Designing an antibody Fv against a Profftella acyl carrier protein

The target is a PedN-like acyl carrier protein from Profftella.

Target sequence, whose residues take no prefix: MTKNNIFNVIKKNILDTLPKISPHIISYEKKLVDLGANSVDRIEIIIMSMKDLNIKIPLLNFSKVSTIEDLINVFFAKLN

Starting Fv, numbered sequentially along its heavy (H:) and light (L:) chains: VH: QVQLQQSGAELVKPGASVKLSCKASGYTSTRRSVYWVKQRPGQGLEWIGEISPGNGKTNFNEKFKSKATLTVDKSSSTAYMQLSSLTSEDSAVYYCTRNFIMAYWGQGTLVTVSA VL: DIQMTQSPASLSVSVGETVTITCRASENIGGYLAWYQQKQGKSPQLLVYAASKLKDGVPSRFSGSGSGTQYSLKINSLQSEDFGSYYCQHNYNFIVTFGGGTKLEIK

Backbone model:
């Protein structure tokens, strides 16, 4: 599983949760809060992405996640 | 903001069935489940089950599997729960709530089963 | 099935006091734990999700903590609007279980 494949899974869940945002503003360095994701939206994106990747990570492991790249790195570490 | 509007109170006889509705306004995902929760007077919260609006897939608390039937109408963003073979034990407030993180709750529907 | 044991079942306290409510799971639930407040005659309202994350708009006097099988909700400097019932809930493995509840009453 590549980081780009993981990114595409996250992007799909961002658009599902926040349908009004434009797909091309979603990038590695973007913070979920800057896309308009409230606190619940952010954890929903994380959980649905874990479900799509068929992994289960303790939710406390996401406590320091800020950017999409941070999230990619947590998922990538679990998958490899 | 997602808001959930539930159908009005029901007064029904033992042995009857009742169908409760939960309509979502605002954006809702076809991949996010609707959950149903029971609360008897003065009692705690009990999860009944969930239904995914996209494919109609359900997941139940085993206690309620033969009591409740869950359906969705995607075109109206409305979820339904039918309760069958009603007894006094089914007298409760029934809530719908949505998403894996249950942040969005309906106002509840009171069902009273009385002879 | 994963059981949730919530304690205490009821608590009589005064405004300004600090309260801790606990929830114990029979298995490791990985932080998949939420706390709800329910005021009399109202729907439950989410306070804390993912064990420790405060929902937007919830006062900072509320805090959640814990991991594995033990979790707590703390309310610092209780306000009059904080009286009501509190429930923990896990949704690990797509099974949803609520704790038995804690009724928080004014002394």
């Amino acid at each position: 599983m590549t980081k780009n494949n993981i990114f595409n899974v996250i992007k799909k869940n961002i658009l599902d949760t926040l349908p009004k945002i434009s797909p091309h503003i979603i990038s590695y360095e973007k913070k979920l809060v800057d896309l308009g994701a409230n606190s619940v939206d952010r954890i929903e994106i994380i959980i649905m992405s874990m479900k799509d990747l068929n992994i289960k990570i303790p939710l406390l492991n996401f406590s320091k996640v800020s950017t999409i790249e941070d999230l990619i790195n947590v998922f990538f570490a679990k998958l490899n | 903001q997602v808001q959930l509007q539930q159908s009005g109170a029901e007064l029904v006889k033992p042995g009857a069935s009742v169908k409760l509705s939960c309509k979502a306004s605002g954006y809702t995902s076809t991949r996010r489940s609707v959950y149903w929760v029971k609360q008897r007077p003065g009692q705690g919260l009990e999860w009944i089950g969930e239904i995914s609006p996209g494919n109609g897939k359900t997941n139940f608390n085993e206690k309620f599997k033969s009591k409740a039937t869950l359906t969705v109408d995607k075109s109206s963003s409305t979820a339904y729960m039918q309760l069958s073979s009603l007894t006094s034990e089914d007298s409760a407030v029934y809530y719908c709530t949505r998403n894996f993180i249950m942040a969005y709750w309906g106002q509840g529907t009171l069902v009273t089963v009385s002879a | 099935d994963i059981q949730m044991t919530q304690s205490p079942a009821s608590l009589s306290v005064s405004v300004g006091e600090t309260v801790t409510i606990t929830c114990r799971a029979s298995e490791n639930i990985g932080g998949y734990l939420a706390w709800y407040q329910q005021k009399q005659g109202k729907s439950p309202q989410l306070l804390v999700y993912a064990a420790s994350k405060l929902k937007d708009g919830v006062p900072s006097r509320f805090s959640g903590s814990g991991s594995g099988t033990q979790y707590s909700l703390k309310i610092n400097s209780l306000q009059s609007e904080d009286f009501g019932s509190y429930y923990c809930q896990h949704n690990y493995n797509f099974i949803v279980t609520f704790g038995g509840g804690t009724k928080l009453e004014i002394k």

All structures and effects on binding described here are computer predictions, not laboratory measurements.

What happens if the starting design receives H:F100→G and L:Y92→H?

Prediction: The design scores far below the start. H:G100 keeps the backbone hydrogen bond to E44 but has no ring to lay against I47, and L:H92 only grazes K56, where the tyrosine rested. H:Y27 and H:I101 also lose hydrogen bonds. Lost packing is a likely cause, though neither change is tested alone. The start remains the current lead.

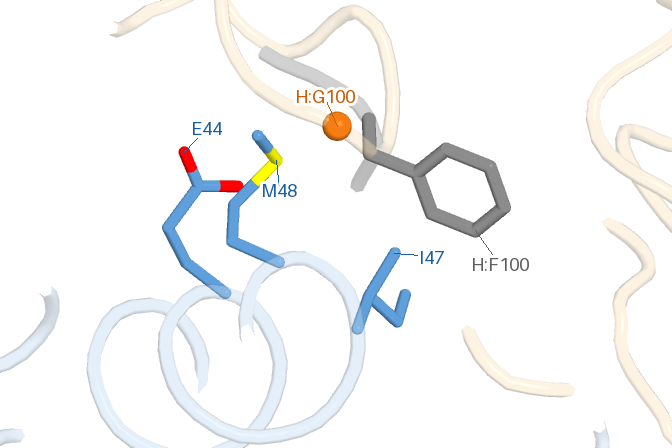
H:F100→G near E44, I47 and M48, with the old side chain in gray, the new in orange and target residues in blue. Here and below, any dashes link polar atoms that lie close in one sampled model; the text counts only contacts that most of the models share.

Does L:K53→R, one positive residue for another, make a difference?

Prediction: It ranks about level with the current lead. The arginine reaches I43, whereas the lysine had no lasting partner, and L:Y32 picks up I47. Meanwhile L:N93 loses its hydrogen bond to K56, so gains and losses may cancel. The change is not kept.

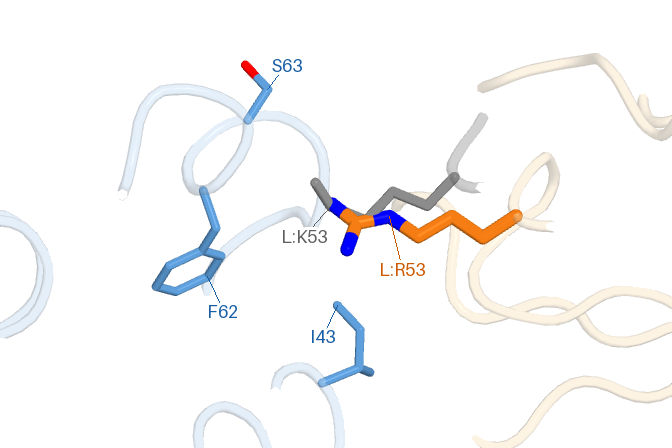
L:K53→R with target residues I43, F62 and S63.

How about H:S29→D together with L:K55→R?

Prediction: This pair is predicted to improve binding, and it becomes the current lead. H:D29 gives up the serine's hydrogen bond to D16 and only brushes P19, while L:R55 makes a faint new contact with V40. Nearby, H:Y27 trades its bond to the D16 backbone for bonds to N38 and D41, and H:R31 no longer sits near the like-charged K12. The benefit may come from this rearrangement, but it cannot be assigned to either change.

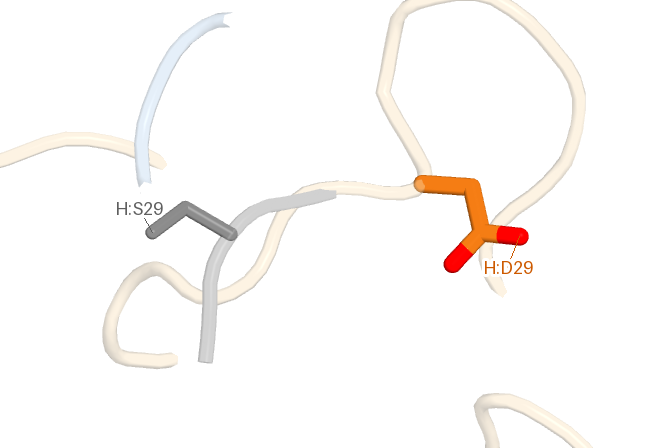
H:S29→D, with the old binder laid onto the new pose and no target residue near enough to draw.

What would you expect from H:R32→I with L:R55→V?

Prediction: The design underperforms in silico and is dropped. H:R32, in the first heavy-chain loop, forms a salt bridge with E44, hydrogen-bonds to N13 and T17, and lies against M48. Isoleucine has neither the charge nor the side-chain donors, and merely leans on T17. L:V55 loses the light touch on V40. The lost polar network seems the likelier cause.

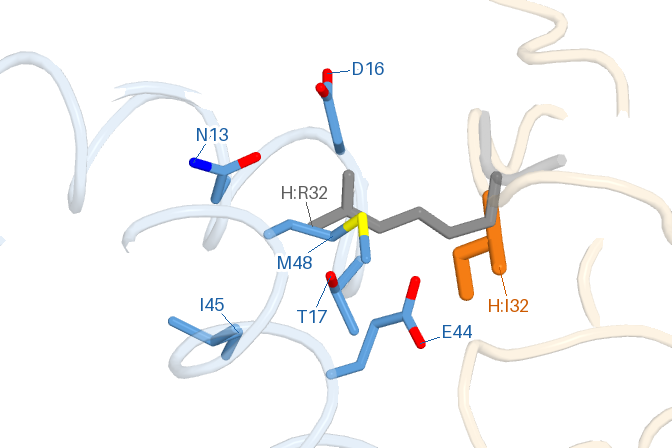
H:R32→I among N13, D16, T17, E44, I45 and M48.

Where do H:R31→F and L:Y32→G take the design?

Prediction: It ranks far lower, so the current lead stands. H:R31 held D16 through a salt bridge and a backbone hydrogen bond, while phenylalanine finds no stable partner. Glycine removes the hydrogen bond from L:Y32 to the I57 backbone and most of the contact with L59. Two separate parts of the interface lose contacts, and either could account for the drop.

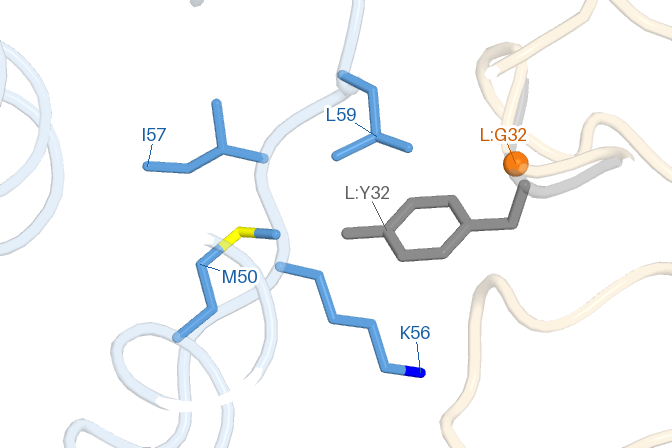
L:Y32→G beside M50, K56, I57 and L59.

In the third heavy-chain loop, what do H:F100→Y and H:I101→V do?

Prediction: Modelled binding is essentially unchanged, and neither is retained. Tyrosine reproduces the phenylalanine's contacts with I47 and M48 and its backbone bond to E44. The shorter valine keeps I43 but no longer reaches V40. This helical surface appears to accept similar aromatic and branched hydrophobic side chains.

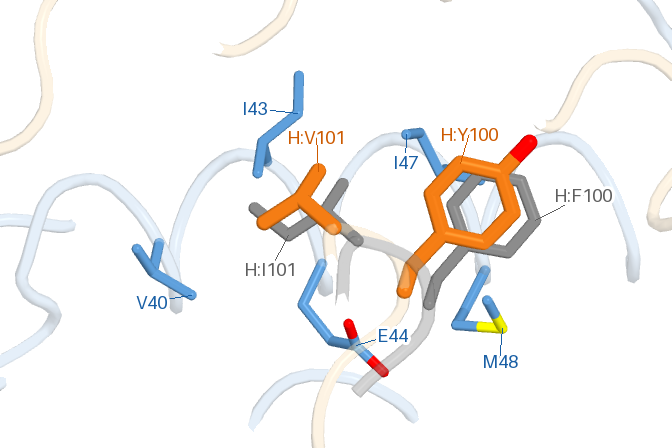
H:F100→Y and H:I101→V with V40, I43, E44, I47 and M48.

What comes of introducing two tyrosines, H:E50→Y and L:F94→Y?

Prediction: The design scores about even with the current lead, which stays. H:Y50 hydrogen-bonds to K51, which the glutamate only skimmed. L:Y94 remains against K51 but exchanges I47 for K56. An added hydrogen bond need not bring a net gain, perhaps because a surface lysine is already well served by water.

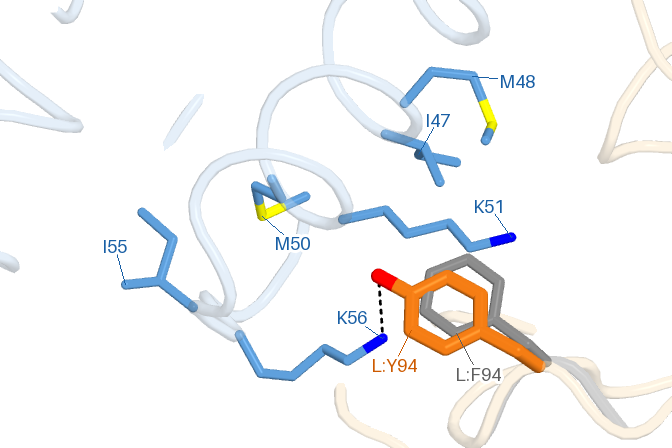
L:F94→Y with I47, M48, M50, K51, I55 and K56.

How does the interface respond to H:I101→R and L:Y32→F?

Prediction: These changes are predicted to impair binding greatly, and both are discarded. H:R101 keeps V40 but loses I43, placing a charge by a hydrophobic patch. L:F32 touches I43, I47, M50, P58 and L59, yet without a hydroxyl it loses the bond to the I57 backbone. The binder also moves on the target, and H:Y27 loses its bonds to N38 and D41. Broader packing apparently does not make up for all this.

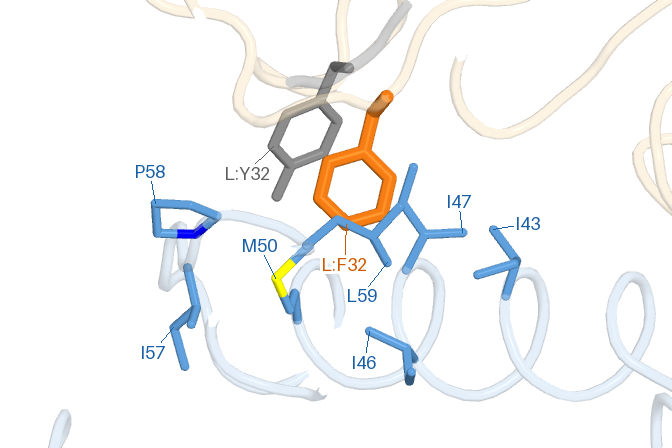
L:Y32→F amid I43, I46, I47, M50, I57, P58 and L59.

And if the light chain takes L:G30→Y and L:Y92→N?

Prediction: The ranking hardly moves, and the pair is set aside. L:Y30 rests against K56 in place of the glycine's backbone bond to L59. L:N92 hydrogen-bonds to K56, where the tyrosine offered packing. Each position swaps one interaction for another, plausibly of similar worth.

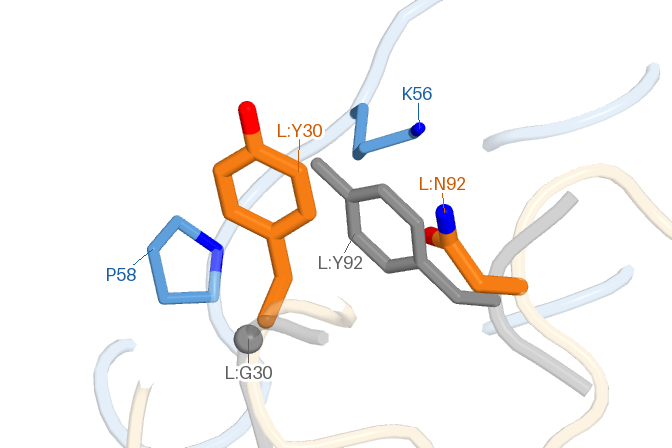
L:G30→Y and L:Y92→N next to K56 and P58.

What does L:F94→S do on its own?

Prediction: It outperforms the current lead in silico and takes its place. The phenylalanine, in the third light-chain loop, lay against I47 and K51, whereas serine makes no persistent contact, so the local contacts do not explain the gain. The binder settles differently: H:R31 reaches N13 and M48, although it nears K12 again, and H:Y27 lets go of N38 and D41. Removing the ring may allow a better overall fit, which the equally bulky tyrosine would not.

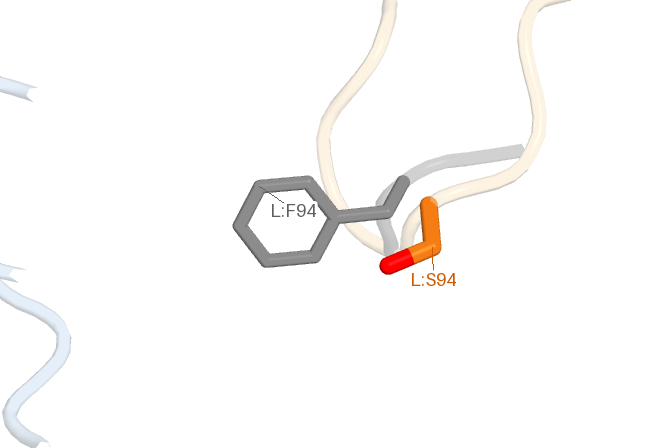
L:F94→S, with the old binder superimposed on the new pose and no target residue close enough to show.

From this new lead, how do H:Y104→K and L:Y32→L fare?

Prediction: The design scores far below it and is dropped. H:Y104 rested on V40, a contact that lysine does not maintain. L:L32 touches I47 and L59 but gives up K56, P58 and the bond to the I57 backbone, and the binder repositions. Glycine, phenylalanine and leucine have now all lost that bond in much poorer designs. This suggests that the hydroxyl matters, though each came with a second change.

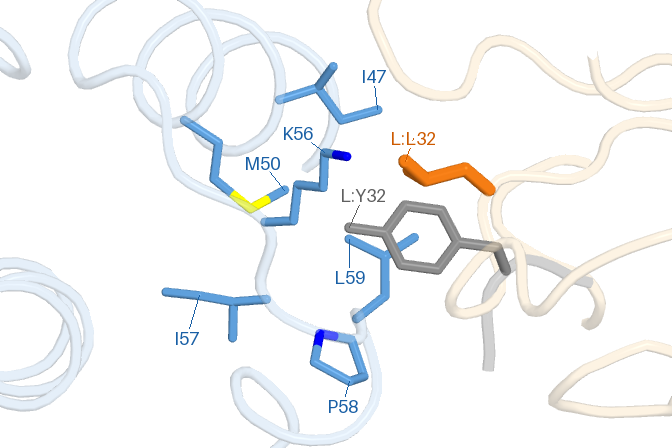
L:Y32→L with I47, M50, K56, I57, P58 and L59.

What follows from H:R31→Y and H:N99→G?

Prediction: The pair underperforms badly in silico, leaving the current lead in place. H:R31 formed salt bridges with D16 and D52, bonded to N13 and touched M48, while tyrosine only lies against D16. H:G99 loses the asparagine's hydrogen bond to E44 and nearly all contact with it. Both changes take partners away from acidic target residues, which probably explains the result.

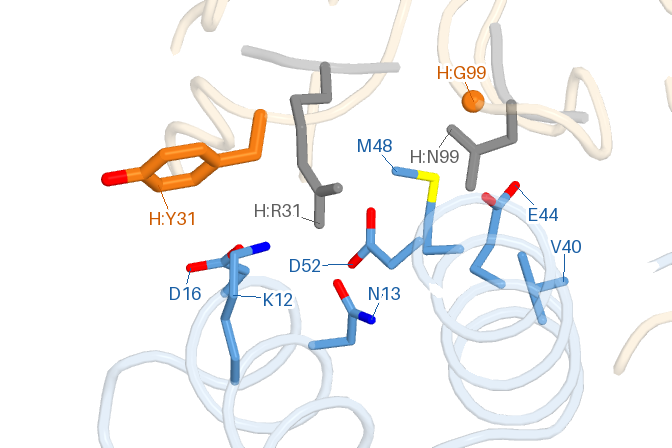
H:R31→Y and H:N99→G with K12, N13, D16, V40, E44, M48 and D52.

What is the effect of H:Y104→N alone?

Prediction: It ranks far lower and is not kept. Like lysine before it, asparagine fails to hold V40. Contacts of H:R31 with M48, H:R32 with E44 and L:Y32 with P58 also recede. Here a single change is responsible, and the ring may both cover V40 and steady the placement of other loops.

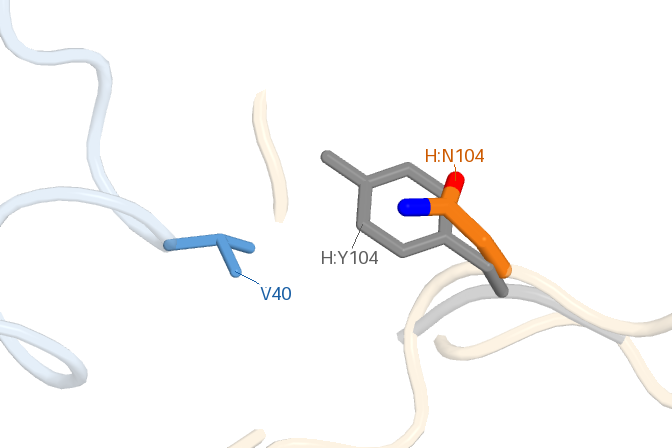
H:Y104→N beside target residue V40.

Where does a design with H:D29→S and L:G30→D land?

Prediction: It scores above the current lead, and both changes carry forward. The restored H:S29 hydrogen-bonds to D16, which the aspartate scarcely met and may have repelled. H:Y27 again bonds to the D16 backbone and rests on D16 and P19, although H:R31 loses its salt bridge to D16. L:D30 keeps the backbone bond to L59 and adds contact with P58. Either change could supply the gain.

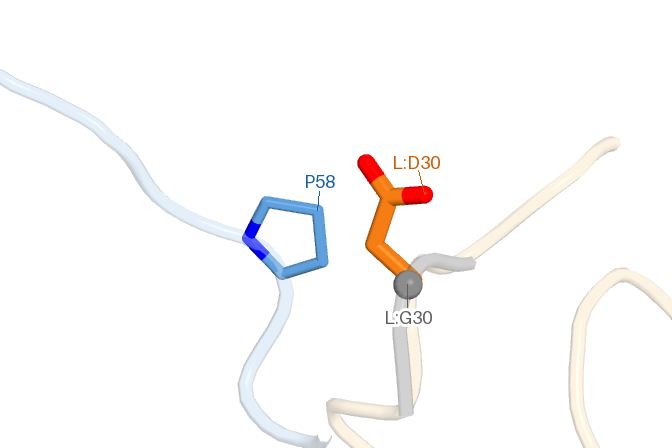
L:G30→D beside target residue P58.

What about H:S52→N combined with L:D30→G?

Prediction: The design is on a par with the current lead, which is retained. Neither serine nor asparagine at H:52 engages the target. L:G30 loses P58 but keeps the backbone bond to L59. Unless H:N52 hides a loss, this suggests that L:D30 adds little and that the previous gain owes more to H:S29.

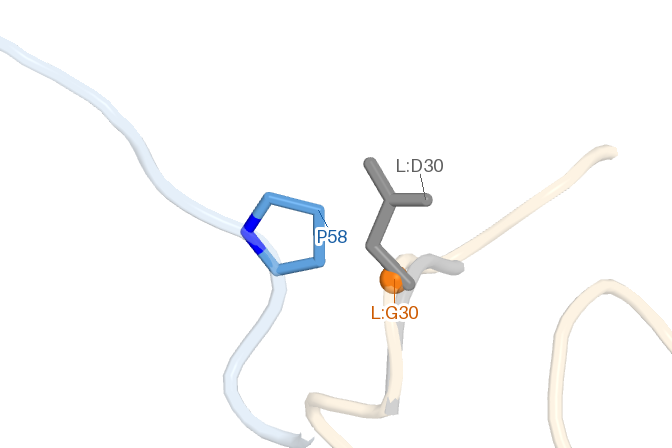
L:D30→G beside target residue P58.

The best design overall carries L:G30→D, L:K55→R and L:F94→S, with the heavy chain back at its starting sequence. It ranks far higher than the start, and its interface is predicted with confidence.

Final sequence: VH: QVQLQQSGAELVKPGASVKLSCKASGYTSTRRSVYWVKQRPGQGLEWIGEISPGNGKTNFNEKFKSKATLTVDKSSSTAYMQLSSLTSEDSAVYYCTRNFIMAYWGQGTLVTVSA VL: DIQMTQSPASLSVSVGETVTITCRASENIDGYLAWYQQKQGKSPQLLVYAASKLRDGVPSRFSGSGSGTQYSLKINSLQSEDFGSYYCQHNYNSIVTFGGGTKLEIK

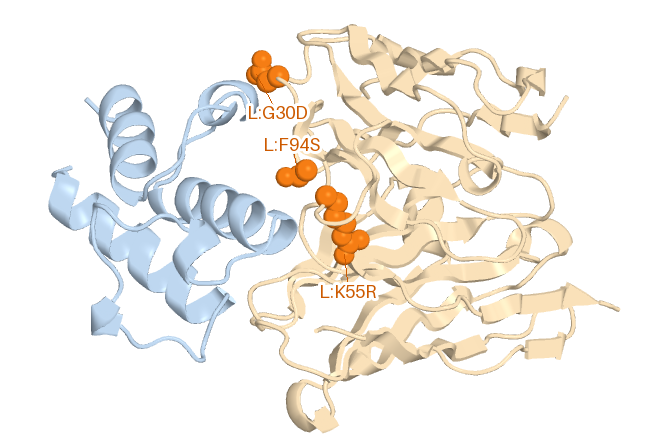
The whole final complex, with the target in pale blue, the binder in pale orange and side chains that differ from the start as orange spheres.

So what does this target want from a binder? Facing its acidic residues, the predictions favor arginines and hydrogen-bond donors: H:R31 for D52 and N13, H:R32 for D16, E44 and T17, and H:S29 for D16, with H:N99 beside E44. Over V40, I43 and I47 they favor hydrophobic cover, meaning a ring at H:100, isoleucine or valine at H:101, and tyrosine at H:104, the last supported by a single change. Along the loop from K56 to P58 and on to L59, they favor L:Y32, whose hydroxyl can reach the I57 backbone. At L:94, a small serine is preferred to a ring, while L:30 and L:53 tolerate the alternatives tried.

The predictions argue against replacing the two heavy-chain arginines with hydrophobic or aromatic residues, putting glycine or charged or small polar side chains over the hydrophobic patch, and giving up the tyrosine at L:32. Most of these warnings rest on paired changes, so they are firmer as a pattern than for any one residue.